# Mutating an antibody Fv against a MORN repeat variant

The starting design is an antibody Fv whose heavy chain (HC) and light chain (LC) sit mainly against the strands of the target, a MORN repeat variant from Bizionia. All structures and binding effects here are predictions from computer models, not measurements.

Target: MKNILAIVLMLTVTFAYSQEASTPPKYEKQGDFIIATYFHDNGAIAQKGQFNENNKLEGTWVSYDKTGNKQALSQYRNGIKVGTWLFWQDNNLREVDYNNNVIENVGEWTNKTQVAISN

Starting design: VH: QVQLQQPGSELVRPGASVKLSCKASGYTFFNDDMHWVKQRPGQGLEWIGNIEPDFGLTNYNEKFKRKATLTVDTSSNTAYMELSSLTSEDSAVYFCTVLYQPYWGQGTSVTVSS VL: DVVMTQTPLSLPVSLGDQASISCRSSQSLVNSNGNNQLHWYLQKPGQSPKLLIYKASNRASGVPDRFSGSGSGTDFTLKISRVEAEDLGVYFCSQQLQLPLTFGGGTKLEIK

Predicted starting complex, target first:
């Protein structure tokens, strides 16, 4: 049963997507932040990060595949895309630099060798 | 080969709503925002907003904030834009686009007619 | 909002002519890294826009070298050294420094 990874990654998600048991999202208060953990249908961590006191995405968020490998590193400040984002897809690493939700730079590497640069 | 597939045209009545689709095929992109752009004859290009696929976070041009609603269905790799309370001012071609190596849909021509 | 002003609105040419299109922004498009977040698109009749030039002066993949971009800050220029029939259409500049993303009004390159 193919689970809907992207639906699980959405913040509105408290779903069970298969007839197999699914682990509900986990929220834990830590100071002024809420630490959130979302799970794949196999129980592995799908995403982890935090919300600030205004319930906005904050700091580093990490996405994983079903085998526990990182798929993405994301950076947020008060729900706004900022900083350097990393995406791992097959043998590619894509680096995207954001300034206030706008891409400033993109780089790609195959086997960690840069293969393309675009906006 | 990457494609953004949009229906060619939509004919709708004033006051109604229409939901435009943009289906991506031929690639997998995490966290690539889908942007929507309006083009009326003689008015040039206007950015409507974008949506990121992981959390459904949206940014709207203030001009369209009460006109357009952006959603995404990642299981079908399809982005949607719903236009509400249609008037003749909404008659235009609407493009979806991803800005990385940019890919553009062919556009959907929306005609609002009595 | 960043206002983008293009001139001319219409640019009639003969094939083989040099063409020059100006784009001016209401504020600097230089980001914190020193890059100009100004891009040029061509929209041919009946088609969607295609990227020609990114970050003011870099040609996109597959764009002929007769296209060049220049300028910095608030004033930018797109030049076509020898216009060919495939170059006809409407040219737009676009700023991607801040939201909302904004476009120039367009320049229609057409045969006399």
């Amino acid at each position: 049963m193919k689970n809907i990874l992207a639906i699980v990654l959405m913040l509105t998600v408290t779903f069970a997507y298969s007839q197999e048991a699914s682990t509900p999202p986990k929220y834990e208060k830590q100071g002024d932040f809420i630490i959130a953990t979302y799970f794949h249908d196999n129980g592995a961590i799908a995403q982890k990060g935090q919300f600030n006191e205004n319930n906005k995405l904050e700091g580093t968020w990490v996405s994983y595949d079903k085998t526990g490998n990182k798929q993405a590193l994301s950076q947020y400040r008060n729900g706004i895309k900022v900083g350097t984002w990393l995406f791992w897809q097959d043998n590619n690493l894509r680096e995207v630099d954001y300034n206030n939700n706008v891409i400033e730079n993109v780089g790609e590497w195959t086997n960690k060798t840069q293969v393309a640069i675009s906006n | 080969q990457v494609q953004l597939q949009q229906p060619g045209s939509e004919l709708v009545r004033p006051g109604a709503s229409v939901k435009l689709s943009c289906k991506a095929s031929g690639y997998t992109f995490f966290n690539d925002d889908m942007h929507w752009v309006k083009q009326r004859p003689g008015q040039g290009l206007e950015w409507i907003g974008n949506i990121e696929p992981d959390f459904g976070l949206t940014n709207y041009n203030e001009k369209f904030k009460r006109k357009a609603t952006l959603t995404v269905d990642t299981s079908s790799n399809t982005a949607y834009m719903e236009l509400s309370s249609l008037t003749s001012e909404d008659s235009a071609v609407y493009f979806c686009t991803v800005l990385y190596q940019p890919y553009w849909g062919q556009g959907t021509s929306v005609t609002v007619s009595s | 909002d960043v206002v983008m002003t293009q001139t001319p609105l219409s640019l009639p040419v003969s094939l083989g002519d040099q063409a020059s299109i100006s784009c001016r922004s209401s504020q600097s498009l230089v980001n914190s890294n020193g890059n100009n977040q100004l891009h040029w698109y061509l929209q041919k009749p009946g088609q969607s826009p295609k990227l020609l030039i990114y970050k003011a002066s870099n040609r996109a993949s597959g764009v002929p070298d007769r296209f060049s971009g220049s300028g910095s800050g608030t004033d930018f220029t797109l030049k076509i050294s020898r216009v060919e029939a495939e170059d006809l259409g409407v040219y737009f500049c676009s700023q991607q420094l801040q939201l909302p993303l904004t476009f120039g009004g367009g320049t229609k390159l057409e045969i006399k």

Numbering runs sequentially along each chain. HC Asp32 and Asp33 form salt bridges with target Arg94 and Lys81. HC Phe55 lies against a patch that includes target Leu57 and Trp61, while HC Tyr100 reaches target Val106. The LC gathers around target Val102 to Asn105.

Each step is compared with the parent sequence, the best design up to that point.

## Step 1: HC D32E, HC Q101K and LC Q96S

Together, these mutations are predicted to weaken binding. In the parent, HC Asp32 pairs with target Arg94, while HC Gln101 and LC Gln96 only graze the target. The variant cannot be placed reliably, so its contacts offer no explanation and no single mutation can be blamed. The parent stays.

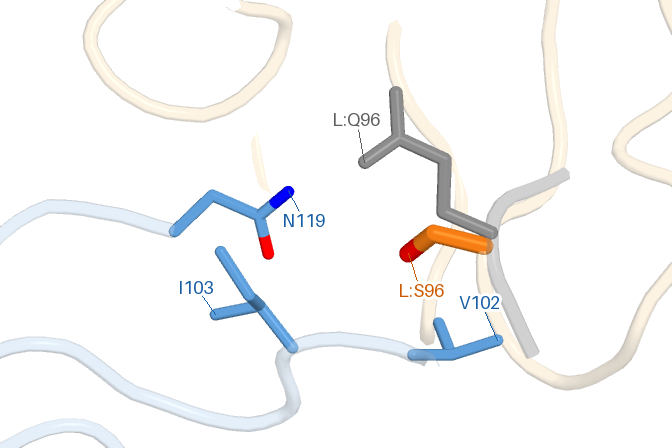
LC Q96S, overlaid on the parent's pose, with the old side chain in gray, the new one in orange and target Val102, Ile103 and Asn119 in blue. Here and below, any dashes link polar atoms that lie close in one sampled model; some don't hold up in repeat predictions, and the text doesn't count them.

## Step 2: HC E52V

HC E52V underperforms in silico and is dropped. HC Glu52 rests against target Lys81. Valine is short, branched and uncharged, and may be unable to reach that lysine, though the variant's pose is too uncertain to tell.

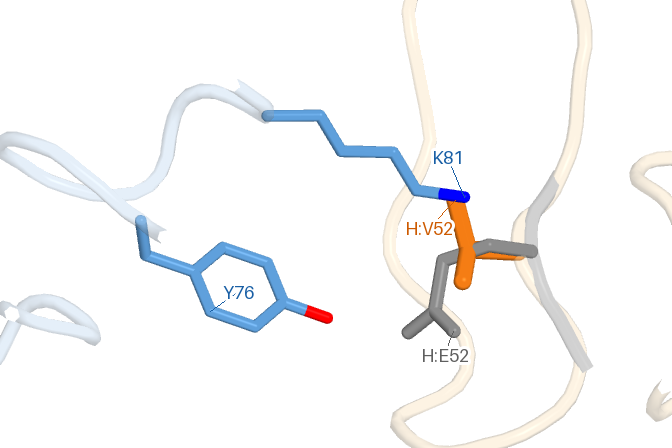
HC E52V, overlaid on the parent's pose, near target Tyr76 and Lys81.

## Step 3: HC N31Y

Predicted binding is stronger with HC N31Y, which becomes the parent. The asparagine only brushes target Phe87 and Tyr98, whereas tyrosine lies against target Phe87, Gln89 and Arg94. A broad ring probably covers this exposed strand surface better than a small amide. HC Tyr100 also gains a backbone hydrogen bond to target Ser118.

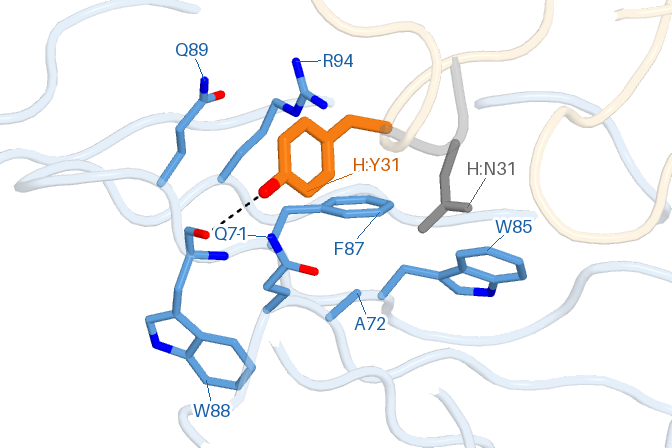
HC N31Y among target residues including Phe87, Gln89 and Arg94.

## Step 4: LC N33Y

LC N33Y is predicted to strengthen binding and is carried forward. The asparagine hydrogen-bonds to target Glu104. Tyrosine instead bonds to target Asp97 and lies along Asp97, Glu104 and Asn105, so the likely benefit is added surface contact with a hydrogen-bond donor retained.

Nearby, LC Asn31 and Ser32 make new hydrogen bonds to target Glu104. The bonds from LC Lys55 to target Asn105 and from HC Tyr100 to target Ser118 are lost.

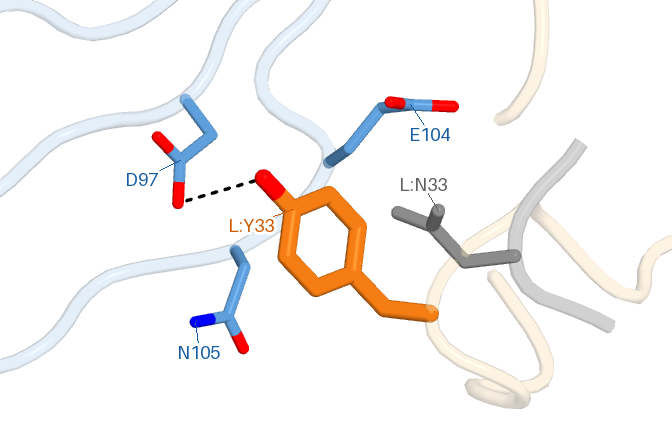
LC N33Y with target Asp97, Glu104 and Asn105.

## Step 5: HC L57F, LC N35P and LC L99V

With these mutations, predicted binding is far weaker, and the parent is kept. HC Leu57 contacts target Leu57 and Tyr76, LC Leu99 covers target Val102, and LC Asn35 skims target Glu104 and Asn105. Phenylalanine might crowd its site, proline might distort the loop, and valine might fall short. With no dependable pose for the variant, these remain guesses.

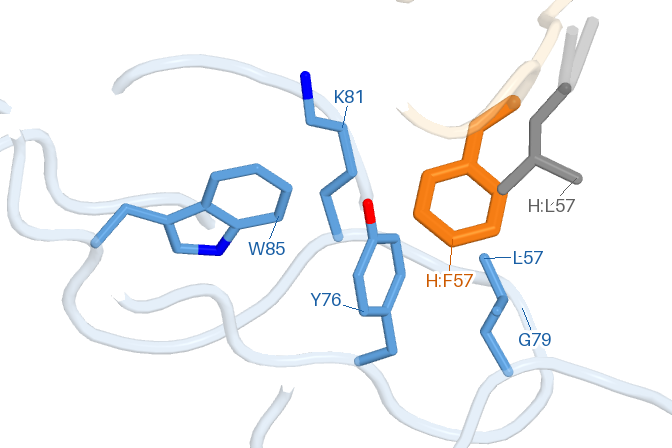
HC L57F, overlaid on the parent's pose, near target Leu57, Tyr76 and Lys81.

## Step 6: HC Y31W, HC D32E and HC E52F

This combination outperforms the parent in silico and replaces it. HC Tyr31 has no consistent contact in the current parent, while tryptophan settles against target Ser63, Ala72 and Phe87. HC Glu32 preserves the salt bridge to target Arg94. HC Phe52 keeps the contact with target Lys81 and adds Trp85, offering reach and flat surface that valine lacks.

The pose also shifts. HC Asp33 gains a hydrogen bond to target Tyr98, and HC Tyr100 gains target Ile103 while losing its Arg94 contact and Glu108 hydrogen bond. Better aromatic packing is a plausible cause of the gain, but credit belongs to the set.

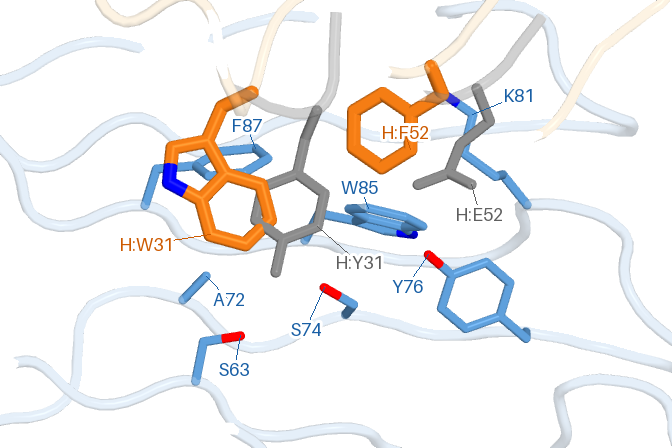
HC Y31W and E52F with target residues including Ser63, Ala72, Lys81, Trp85 and Phe87.

## Step 7: HC W31Y and HC D54E

The pair is predicted to be helpful, and both mutations are kept. Back as tyrosine, HC residue 31 retains target Ala72 and Phe87 and trades Ser63 for Gln71. HC Asp54 hydrogen-bonds to target Gln47, and the longer glutamate reaches Ser63 as well. HC Tyr100 regains target Arg94. The added polar reach may matter, though neither mutation is tested alone.

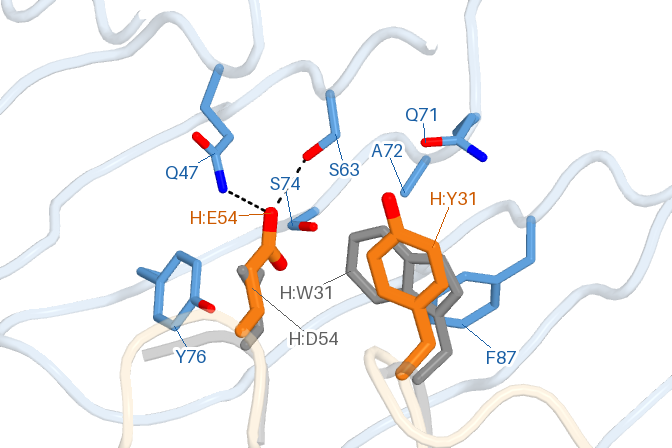
HC W31Y and D54E near target Gln47, Ser63, Gln71, Ala72 and Phe87.

## Step 8: HC Q101R

HC Q101R leaves predicted binding about the same and is not adopted. The glutamine has no lasting target contact, and arginine brings a positive charge close to target Arg94. Any repulsion may be softened by solvent or offset by a new contact between HC Tyr31 and target Ser63.

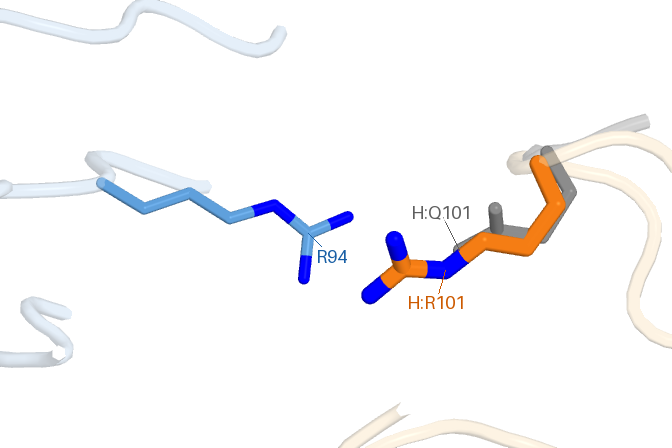
HC Q101R beside target Arg94.

## Step 9: HC Y31H

HC Y31H is predicted to be harmless but no improvement, so tyrosine stays. Histidine keeps target Phe87 and gives up Gln71 and Ala72, while HC Glu54 loses its bond to target Ser63. Tyrosine, tryptophan and histidine can all lie against Phe87, suggesting that a ring matters more than its exact size.

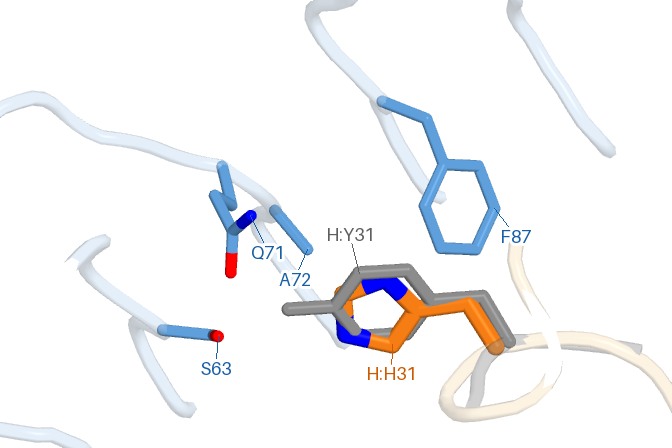
HC Y31H with target Ser63, Gln71, Ala72 and Phe87.

## Step 10: HC D33H

HC D33H is predicted to weaken binding sharply and is discarded. The aspartate forms a salt bridge with target Lys81 and a hydrogen bond with Tyr98. Histidine still touches both but makes neither bond. Mere contact apparently cannot replace a well-placed negative charge here.

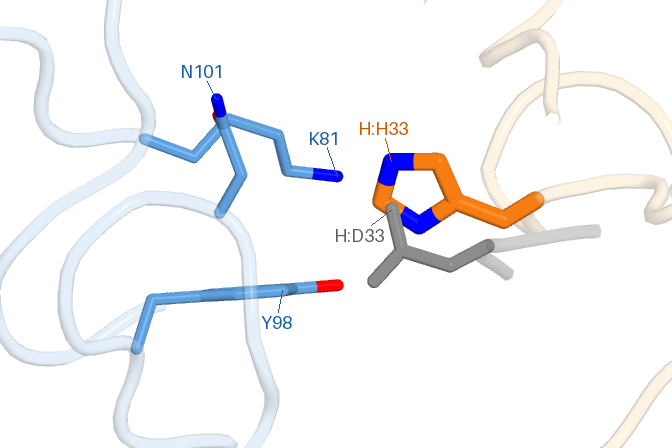
HC D33H with target Lys81, Tyr98 and Asn101.

## Step 11: LC L97I

Predicted binding is essentially unchanged by LC L97I. Leucine and isoleucine both just graze target Val102, so reshaping this peripheral side chain probably alters little. The parent keeps leucine.

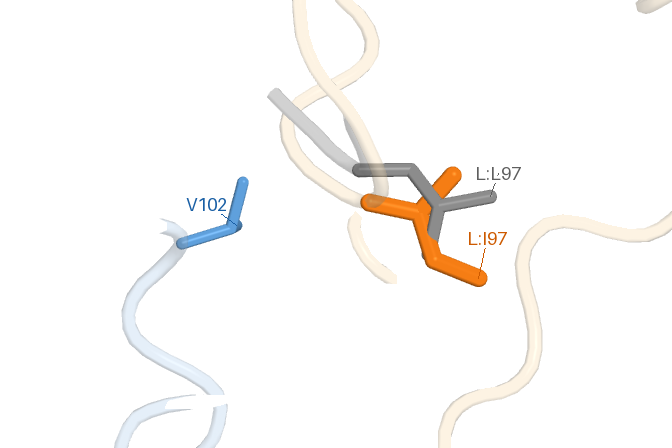
LC L97I near target Val102.

## Step 12: HC F30K and HC L57N

These mutations are predicted to strengthen binding and give the new parent. HC Phe30 by now only skims target Gln47, and lysine finds no regular partner. HC Leu57 rests on target Leu57 and Tyr76, whereas asparagine only brushes them and Lys81. HC Tyr31 gains target Ser63, while HC Phe52 loses target Lys81 and LC Lys55 loses target Asn119.

The contacts do not explain the gain. Polar side chains may suit these edge positions, but the two effects cannot be separated.

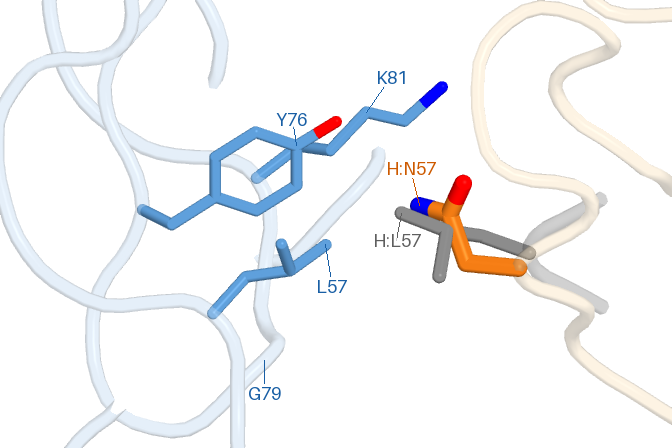
HC L57N near target Leu57, Tyr76, Gly79 and Lys81.

## Step 13: HC F55Y

HC F55Y performs about as well as the parent in silico and is not retained. Both rings lie against target Gln47 and Trp61. Tyrosine exchanges target Leu57 for Tyr76 and hydrogen-bonds to Ser63, while HC Phe52 picks up target Lys81 and Phe87. The new bond may only repay the cost of removing water from the hydroxyl.

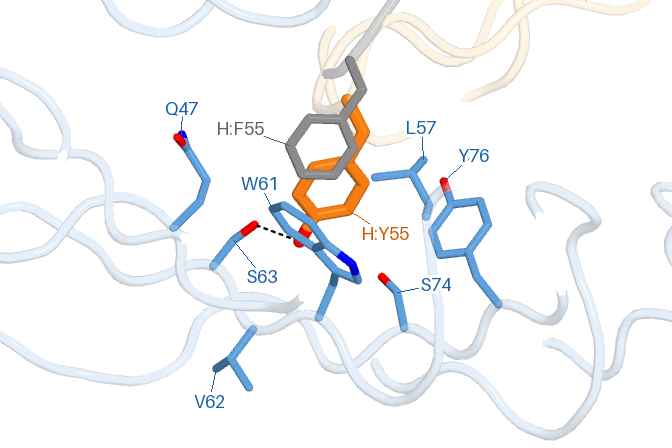
HC F55Y among target Gln47, Leu57, Trp61, Ser63 and Tyr76.

## Step 14: LC Q96S

On its own, LC Q96S is predicted to be neutral, and the parent stands. Serine, like glutamine, makes only glancing contact with target Val102 and Ile103, although HC Phe52 regains target Lys81. This hints that the loss in step 1 had another source, but the parent has changed since then.

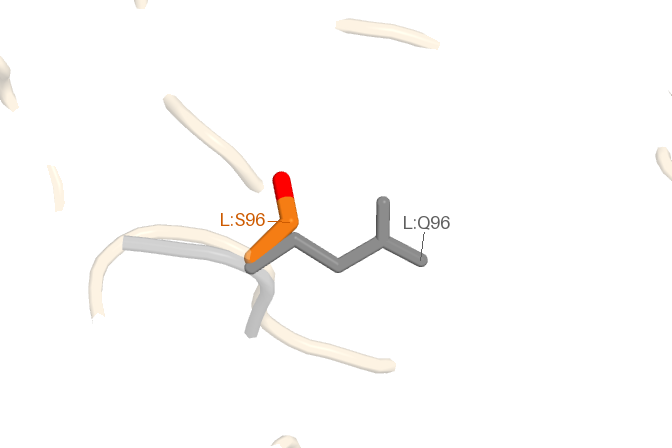
LC Q96S, with no target residue close enough to be drawn.

## Step 15: HC E54I and LC N31T

The pair is predicted to be very harmful and is rejected. HC Ile54 touches target Gln47 but cannot make glutamate's hydrogen bonds to Gln47 and Ser63. LC Thr31 still touches target Glu104 but loses asparagine's bond to its backbone. HC Tyr31 also loses target Ser63.

A new bond from LC Gln37 to the target Ile103 backbone does not appear to compensate. The lost hydrogen bonds are a likely cause, though either mutation could dominate.

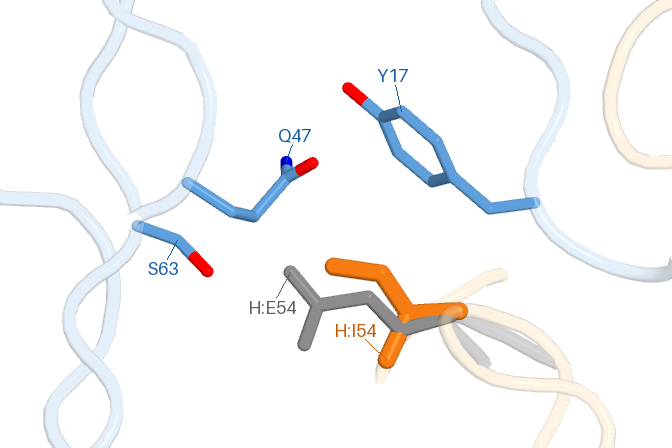
HC E54I near target Tyr17, Gln47 and Ser63.

## The final design

The best design overall comes from step 12 and carries HC F30K, N31Y, D32E, E52F, D54E and L57N, plus LC N33Y. Its interface is modelled with confidence, and its predicted binding is far stronger than that of the starting design.

Final design: VH: QVQLQQPGSELVRPGASVKLSCKASGYTFKYEDMHWVKQRPGQGLEWIGNIFPEFGNTNYNEKFKRKATLTVDTSSNTAYMELSSLTSEDSAVYFCTVLYQPYWGQGTSVTVSS VL: DVVMTQTPLSLPVSLGDQASISCRSSQSLVNSYGNNQLHWYLQKPGQSPKLLIYKASNRASGVPDRFSGSGSGTDFTLKISRVEAEDLGVYFCSQQLQLPLTFGGGTKLEIK

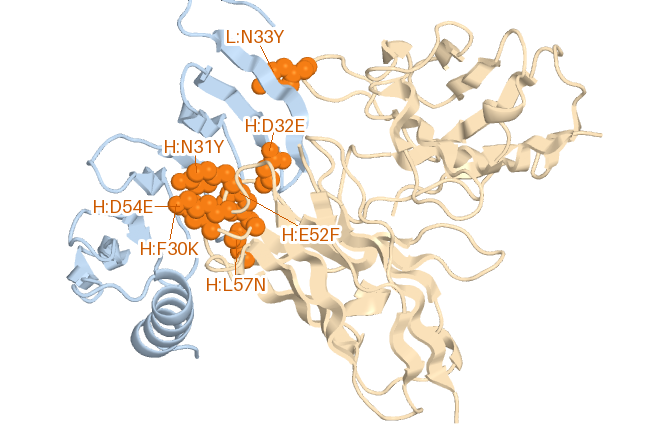
The final complex, with the target in pale blue, the binder in pale orange and side chains that differ from the start as orange spheres.

## What this target wants from a binder

The predictions favor aromatic rings against the target's strands: tyrosine or histidine at HC 31 on target Phe87, phenylalanine or tyrosine at HC 55 on target Trp61, and tyrosine at LC 33 along target Asp97, Glu104 and Asn105. HC Phe52 on target Trp85 fits this pattern, although it arrives with other mutations. HC Tyr100 and LC Leu99 cover target Val106 and Val102.

They also favor acids facing the target's positive charges, above all HC Asp33 at target Lys81, with aspartate or glutamate at HC 32 for target Arg94. Hydrogen bonds complete the modelled interface: HC Glu54 to target Gln47 and Ser63, HC Asn59 to target Asn101, and LC Asn31 and Ser32 to target Glu104.

The predictions argue against histidine at HC 33, valine at HC 52, and the combinations tried in steps 1, 5 and 15. The single mutations at HC 101, LC 96 and LC 97 offer little. Overall, the models favor keeping the charged and hydrogen-bonded anchors and placing rings beside them.